# Designing a minibinder against a Solanaceae lipid-transfer protein

The binder covers a mostly helical surface of a non-specific lipid-transfer protein from Solanaceae, where hydrophobic side chains lie among serines, glutamines and a few charges. All structures and binding outcomes here are computed, and none comes from an assay.

Target sequence: MAKILIALFALSLILGQTNADIQCSDVISKVSSCEGYLLGKVAAPSPNCCFGLQDLAKVADDSQPDRQTICQCFKAAMQTFPVDFQKAKQLPQICHFKSTIPIEPNVDCSK

Starting binder, 89 residues: DDDDEEEEEEEEIEELIKEVMKRMLKRVIKKLEQKGLGDPEVIKEVEKAFKEMEEFLEKFVKENGMTEKEAFKMLLILVFNLDQFLEQL

This is the structural model for those sequences.
């Protein structure tokens, strides 16, 4: 059973892609600069962190499938990484973007 | 001079890997229980597989001299692919 799960996981790395225009790899590239802020290592987000979030906010506004994909990517990350949610909730104000996606680990991405 | 910086970064990366693998394991176990697949023997094998993966990732990061940013990106990719896989169970 566990060997099957590992094999399917490895296979998904080779084959797995979503059908949305944006992919989680693109989301990762845009928010990777936010790591230090979200993990509590720095007090303020870098300019690159803010630029990436602003870009993702525009993409999410323009397309519901992309919004849903971005939401799912954030949800998975928030559930798996030790993210400081109080600091994450401040990003829309600090980085001057409008967030339509709730910053919560149990967010419902269908909405 | 940079030796101290490199050694501290490796410890931070190892801590990140351990925490991410722990949380991924919890997510996998929860999904298995939801699907009625949460036998104690299955869970034990999954725990073993995740421990082996954790050790592999720690070795992989060290052998490739990965920075914390690179390791963070790698772990995000693994998390998203696992999440996609779990949604298809």
């Amino acid at each position: 059973m566990a060997k099957i799960l590992i094999a399917l996981f490895a296979l998904s790395l080779i084959l797995g892609q979503t059908n949305a225009d944006i992919q989680c790899s693109d989301v990762i590239s845009k928010v990777s600069s936010c790591e230090g802020y979200l993990l509590g290592k720095v007090a303020a987000p870098s300019p690159n962190c803010c630029f990436g979030l602003q870009d993702l906010a525009k993409v999410a506004d323009d397309s519901q499938p992309d919004r849903q994909t971005i939401c799912q990517c954030f949800k998975a990350a928030m559930q798996t990484f030790p993210v400081d949610f109080q600091k994450a909730k401040q990003l829309p104000q600090i980085c001057h973007f409008k967030s339509t996606i709730p910053i919560e680990p149990n967010v419902d991405c269908s909405k | 001079d940079d030796d101290d910086e490199e050694e501290e970064e490796e410890e931070e990366i190892e801590e990140l890997i351990k925490e991410v693998m722990k949380r991924m394991l919890k997510r996998v176990i929860k999904k298995l229980e939801q699907k009625g697949l949460g036998d104690p023997e299955v869970i034990k094998e999954v725990e073993k597989a995740f421990k082996e993966m954790e050790e592999f990732l720690e070795k992989f990061v060290k052998e490739n001299g990965m920075t914390e940013k690179e390791a963070f990106k790698m772990l995000l990719i693994l998390v998203f692919n696992l999440d996609q896989f779990l949604e298809q169970l």

The binder meets this surface mainly through helices 1 and 3, both of which touch the target's Phe81. Each round mutates the best design so far, initially the starting binder, and is compared with it.

1. L16M, F80W and N81T alter binder residues touching the target's Leu39, Phe81 and Pro82 (Leu16), Cys24 and Cys73 (Phe80), and Leu13 (Asn81). With them, the binder is predicted to grip the target worse. It finds no reliable pose, so the cause cannot be traced.

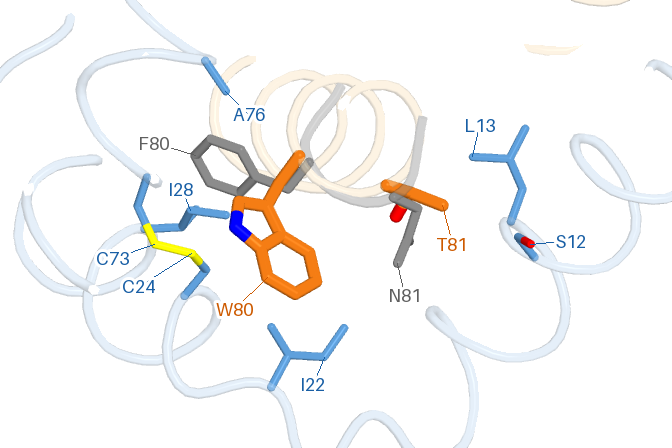
F80W and N81T near target Leu13, Cys24 and Cys73, with old side chains gray, new ones orange and target residues blue. Here and below, any dashes link polar atoms that lie close in one sampled model; the description keeps to bonds found in a majority of the models.

2. M53G removes a helix 2 side chain resting on target Phe9, while F80M and N81I revisit the contacts with the target's cysteines and Leu13. Predicted engagement persists about unchanged, and the starting design stays. Gly53 has no steady partner, Ile81 grazes target Ser12, and Met80 keeps both cysteines and adds target Ala76. Flexible, hydrophobic methionine may be a passable substitute for the ring.

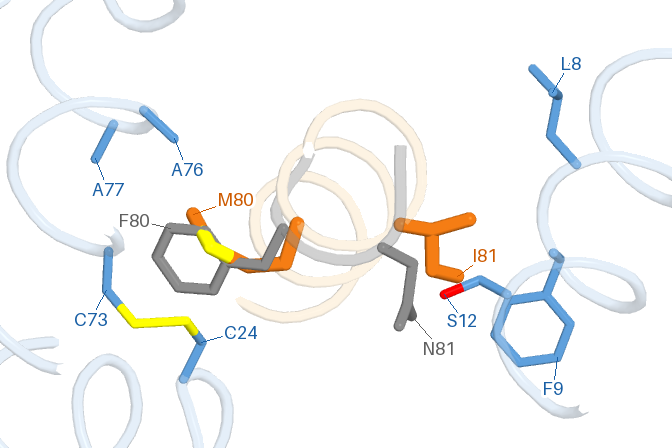
F80M and N81I near target Ser12, Cys24, Cys73 and Ala76.

3. E12D shortens the binder's salt-bridge partner for target Lys41, and V20T puts a hydroxyl on a residue touching target Phe81. The pair is predicted to reduce affinity. No dependable pose emerges; shorter reach or added polarity beside the ring could be responsible.

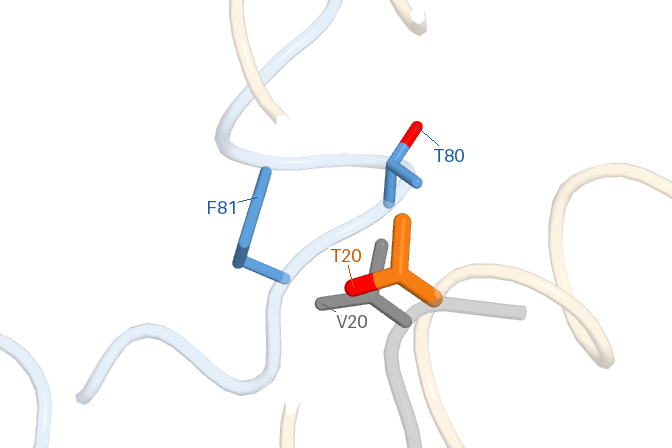
V20T beside target Thr80 and Phe81.

4. M24N, E68N and N81F change binder residues touching target Thr80 (Met24), Glu35 and Lys41 (Glu68), and Leu13 (Asn81). Placed in the best design so far, they shift predicted binding unfavorably. The pose is too uncertain to implicate any one mutation.

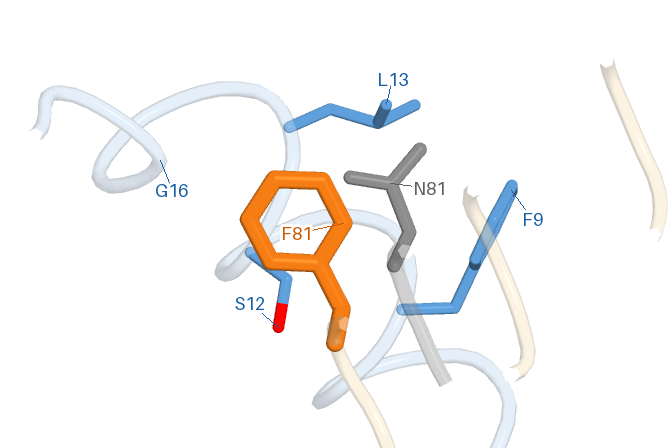
N81F near target Phe9, Ser12 and Leu13.

5. K69E, K73A and F80Y all lie in helix 3, where Lys69 grazes target Glu35, Lys73 touches target Ser32, and Phe80 meets the target's cysteines. Honestly, the modelled mutant looks like a large improvement, and all three are carried forward. Tyr80 keeps the cysteines and adds target Gln72, while binder Leu76 gains target Ala76 and Ala77. Glu69 and Ala73 make only light contacts. Losing a long lysine may let the helix settle closer, and tyrosine's hydroxyl may suit a polar rim, but their shares cannot be separated.

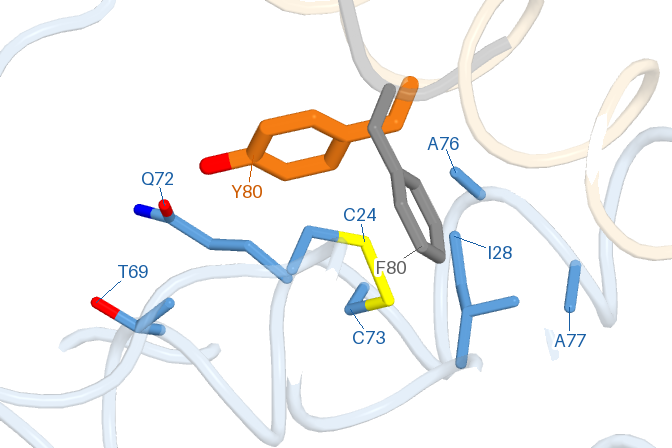
F80Y among target Cys24, Gln72 and Cys73.

6. E69F, F72I and Q84E replace binder residues grazing target Ser32, Ser33 and Glu35 (Glu69), pressing against Ser32, Glu35 and Phe81 (Phe72), and brushing Gln72 (Gln84). With them, the binder is expected to grip far worse. No trustworthy pose remains; losing the broad ring at binder position 72 is one plausible cause.

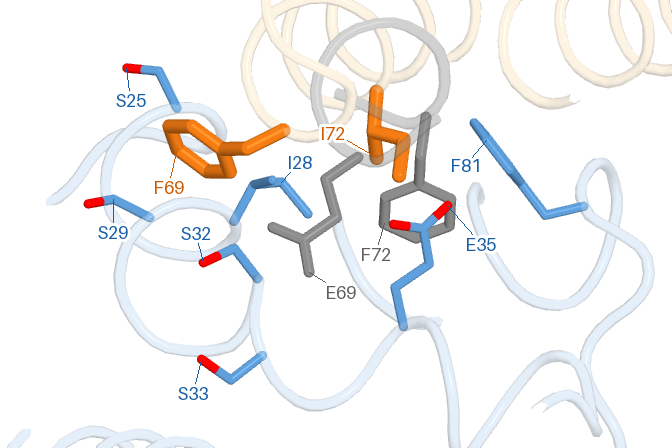
F72I and E69F near target Ser32, Ser33, Glu35 and Phe81.

7. E12L, E19M and Q84F put hydrophobic groups in place of the binder's polar contacts with target Lys41, Pro82 and Gln72, respectively. Predicted engagement wanes sharply. Met19 still touches target Pro82, but Leu12 and Phe84 have no lasting partner. The lost salt bridge probably contributes, since leucine cannot pair with a charge.

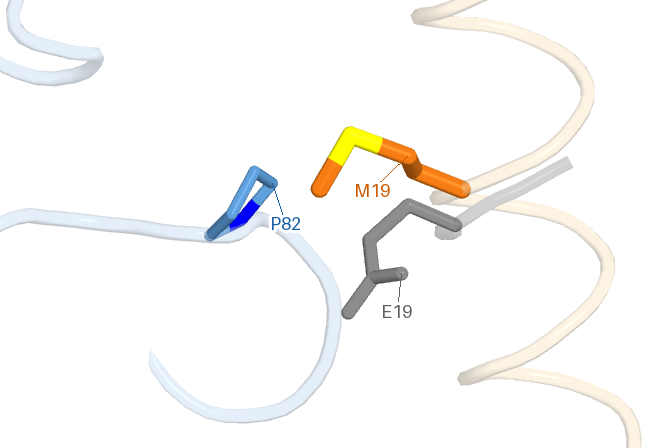
E19M beside target Pro82.

8. R27S, L76F and Q84S affect binder Arg27, hydrogen-bonded to target Gln79 and Thr80; Leu76, against target Ile28, Ala76, Ala77 and Phe81; and Gln84, brushing target Gln72. The variant is computed to reduce affinity. Neither serine holds a contact. Phe76 gains the target's Cys24 and Cys73 but loses its Ala76, and binder Tyr80 loses target Gln72. The new ring may crowd the tyrosine, and the missing hydrogen bonds may also count.

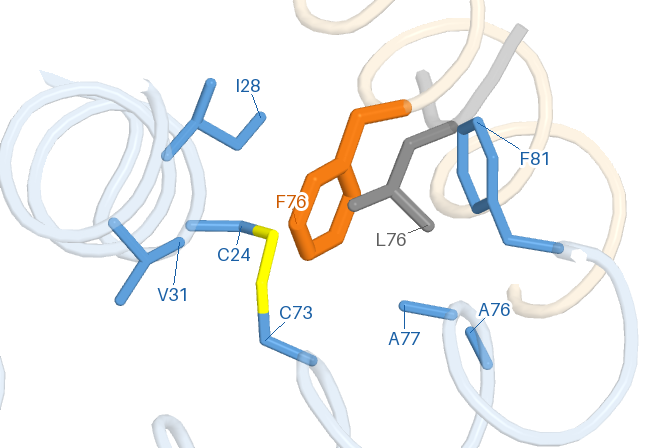
L76F among target Cys24, Ile28, Cys73, Ala77 and Phe81.

9. D83M changes a helix 3 aspartate that now only skims target Gln79. Placed in the best design so far, it shifts predicted binding favorably and is kept. Met83 lies against target Ala76 and Gln79, although binder Arg27 loses its hydrogen bond to target Thr80. This lone mutation earns the credit, probably because a long, uncharged side chain covers the alanine's methyl group better than a carboxylate can.

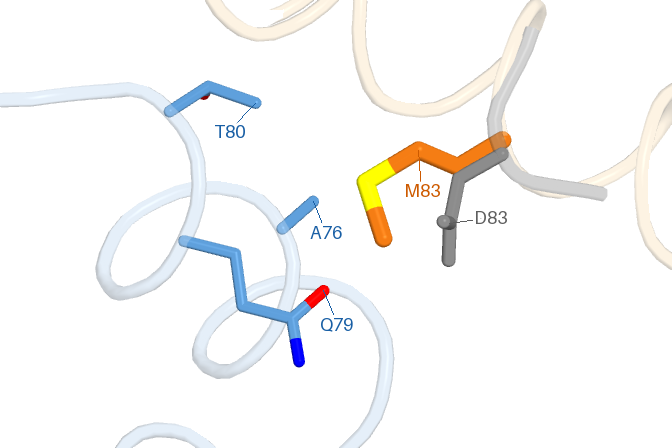
D83M beside target Ala76, Gln79 and Thr80.

10. L76M and L82V alter the binder leucines touching target Ile28, Ala76, Ala77 and Phe81 (Leu76) and Phe9 (Leu82). Honestly, the prediction looks like a wash, and neither is adopted. Met76 loses the target's alanines, Val82 only grazes its Phe9, and binder Arg27 and Tyr80 also shed contacts. Binder Val79 gains target Ala76 and Phe81, which may compensate.

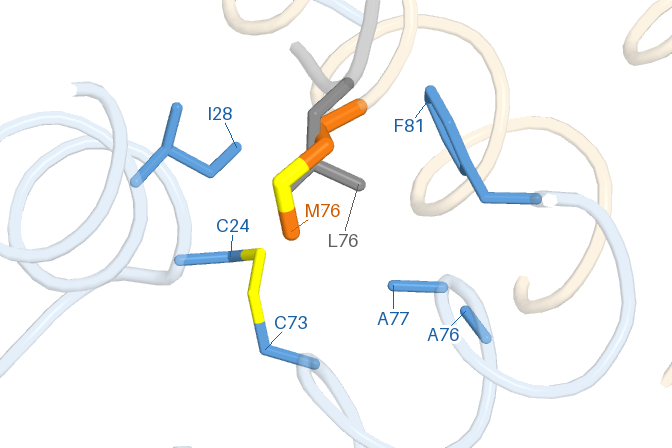
L76M near target Ile28, Ala76, Ala77 and Phe81.

11. E19P, A73M and L82F replace binder residues skimming target Thr80 (Glu19), skimming Ile28 (Ala73), and resting on Phe9 (Leu82). With them, the binder is predicted to grip far worse. Met73 reaches target Ile28, Ser29 and Ser32, but Phe82 loses its hold, and binder Glu12 loses its salt bridge. Proline may distort helix 1, or methionine may push helix 3 outward.

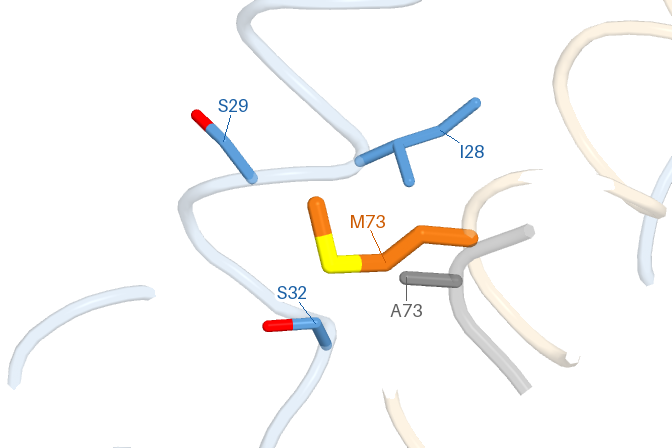
A73M beside target Ile28, Ser29 and Ser32.

12. A73L alone enlarges the binder alanine that skims target Ile28. Modelled engagement wanes sharply. Leu73 now presses against target Ile28, while binder Ile77 loses that same contact. There seems to be little room here, which also fits the methionine result and the gain when lysine was removed.

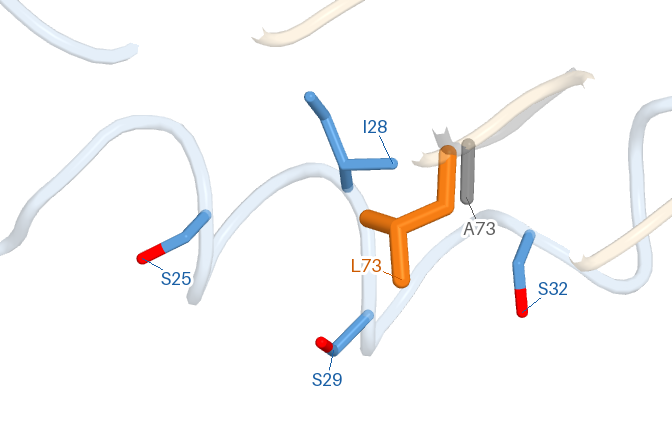
A73L near target Ser25, Ile28, Ser29 and Ser32.

13. R23Q, A73G and Y80I change binder Arg23, which spans target Thr80 to Pro82 and hydrogen-bonds to the Phe81 backbone; Ala73, by target Ile28; and Tyr80, against target Cys24, Gln72, Cys73 and Ala76. The variant is predicted to reduce affinity greatly. No credible pose survives. Glutamine's shorter reach, glycine's weak helix propensity and the missing ring are all candidates.

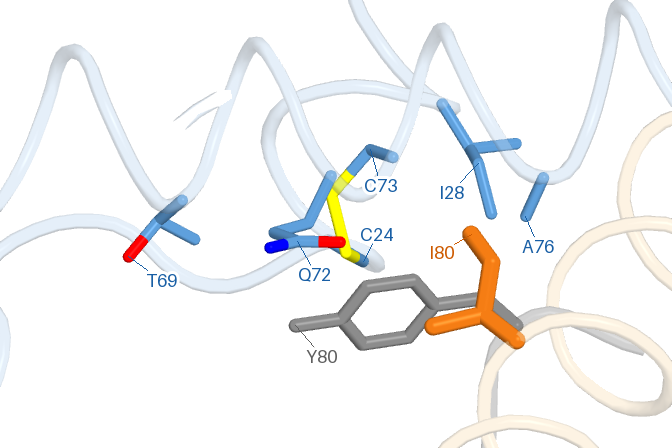
Y80I near target Cys24, Gln72, Cys73 and Ala76.

14. L75Y enlarges a binder residue touching target Phe81, and Y80L replaces the ring beside the target's cysteines. In the best design so far, they shift predicted binding very unfavorably. The pose is again unreliable. Tyr75 may be too bulky, or Leu80 may lack the reach of methionine and the rings.

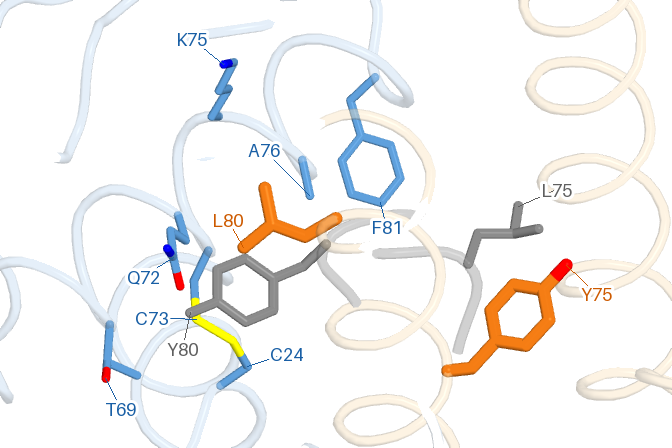
Y80L and L75Y near target Cys24, Gln72, Cys73 and Phe81.

15. I77Q and N81E change the helix 3 residues touching target Ile28 and Leu13, respectively. Honestly, the computed mutant looks like an improvement, and both are carried forward. Gln77 keeps target Ile28 and hydrogen-bonds to the backbone of target Ser25, while Glu81 has no steady partner. Glutamine's nonpolar stem and polar tip plausibly suit this spot, though neither mutation is tested alone.

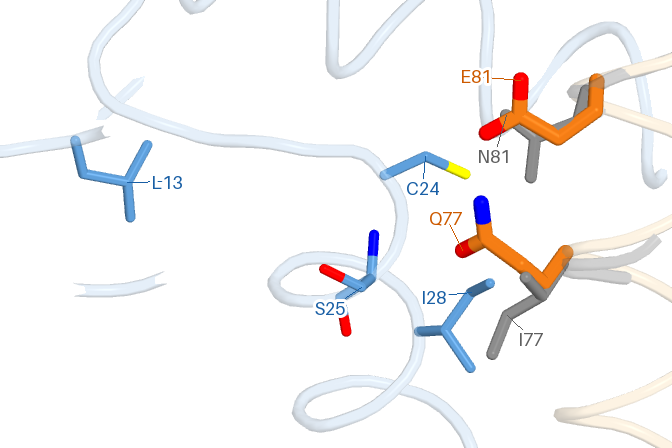
I77Q and N81E near target Leu13, Ser25 and Ile28.

16. Y80D swaps the binder ring lying against target Cys24, Gln72 and Cys73 for a short acid. With it, the binder is expected to grip worse. Asp80 retains only target Cys24, and binder Gln77 loses its hydrogen bond. A small, charged group probably leaves this largely nonpolar patch poorly covered.

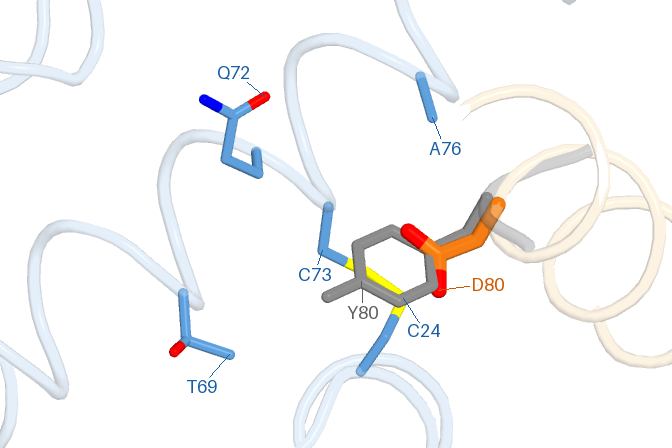
Y80D near target Cys24, Gln72 and Cys73.

17. E68N, V79A and L82V change binder Glu68, which pairs with target Lys41 but sits near the like-charged Glu35; Val79, touching target Thr80; and Leu82, by now without a steady contact. Predicted engagement intensifies, and all three are kept. Asn68 hydrogen-bonds to target Lys41, and Ala79 and Met83 both touch target Thr80, although binder Arg27 and Gln77 lose hydrogen bonds. Relief of charge repulsion is a plausible reason, but E68N also appears in round 4's weaker variant, so its benefit remains uncertain.

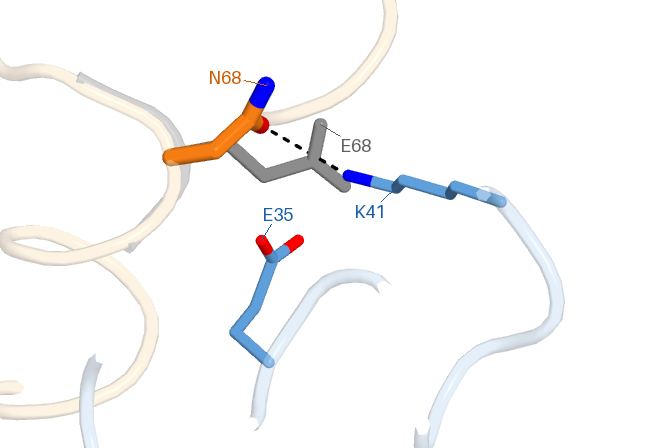
E68N beside target Glu35 and Lys41, with the old binder laid onto the new pose.

18. L16A trims the binder's contact with target Leu39, Phe81 and Pro82, E45D changes a helix 2 residue with no steady partner, and E69D shortens one touching target Ser32 and Ser33. The variant is predicted to reduce affinity greatly. Ala16 loses its contacts, Asp45 grazes target Ala2, and Asp69 sits near target Glu35. Binder Gln77 regains its hydrogen bond, but Asn68 loses its own. A hydrophobic gap and renewed repulsion could both contribute.

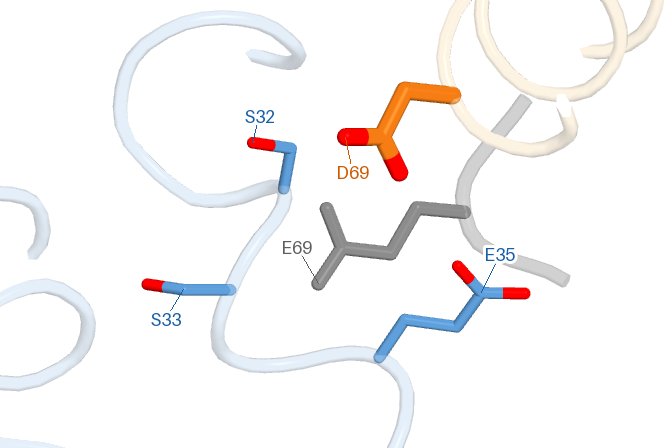
E69D near target Ser32, Ser33 and Glu35.

19. E45K reverses a binder charge with no steady target partner, and F72L replaces the ring touching target Ser32, Glu35 and Phe81. Placed in the best design so far, they shift predicted binding very unfavorably. Lys45 stays out of contact, Leu72 keeps only target Glu35, and binder Asn68, Glu69 and Leu76 each lose a contact. As in round 6, the ring's loss is a likely cause, though not an isolated one.

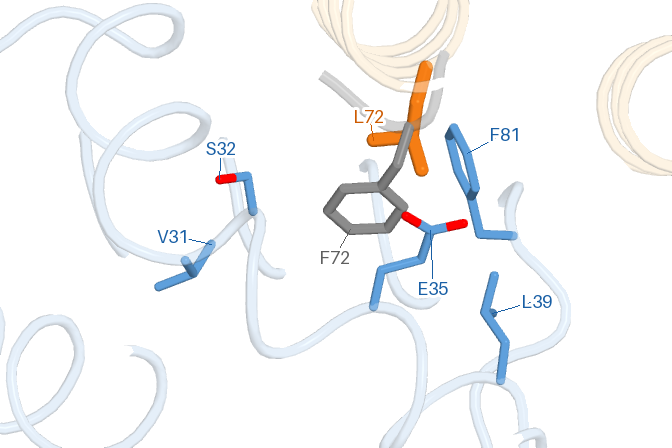
F72L near target Ser32, Glu35 and Phe81.

The best design overall comes from round 17. It carries E68N, K69E, K73A, I77Q, V79A, F80Y, N81E, L82V and D83M, and is predicted to bind far better than the start, with a confidently modelled interface.

Final binder: DDDDEEEEEEEEIEELIKEVMKRMLKRVIKKLEQKGLGDPEVIKEVEKAFKEMEEFLEKFVKENGMTNEEAFAMLLQLAYEVMQFLEQL

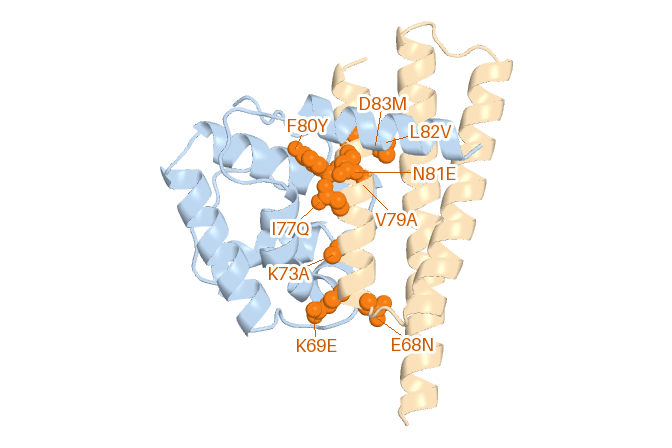
The final complex, with the target pale blue, the binder pale orange and side chains that differ from the start as orange spheres.

The predictions favor a binder that surrounds the target's Phe81 with hydrophobic side chains, here Leu16, Val20, Phe72, Leu75 and Leu76, while Arg23 bonds to that residue's backbone. They favor a long or aromatic side chain at binder position 80, with tyrosine in the best design, and methionine at 83 over target Ala76. At the edges, the preferred design meets target Lys41 with Glu12 and a neutral Asn68, and target Ile28 with Gln77.

The clearest things to avoid, judged from single mutations, are leucine in place of the small Ala73 and aspartate at binder position 80 or 83. Combined mutations suggest, less firmly, against shrinking binder Leu16 or Phe72, losing the Glu12 salt bridge, or bringing an acid close to target Glu35.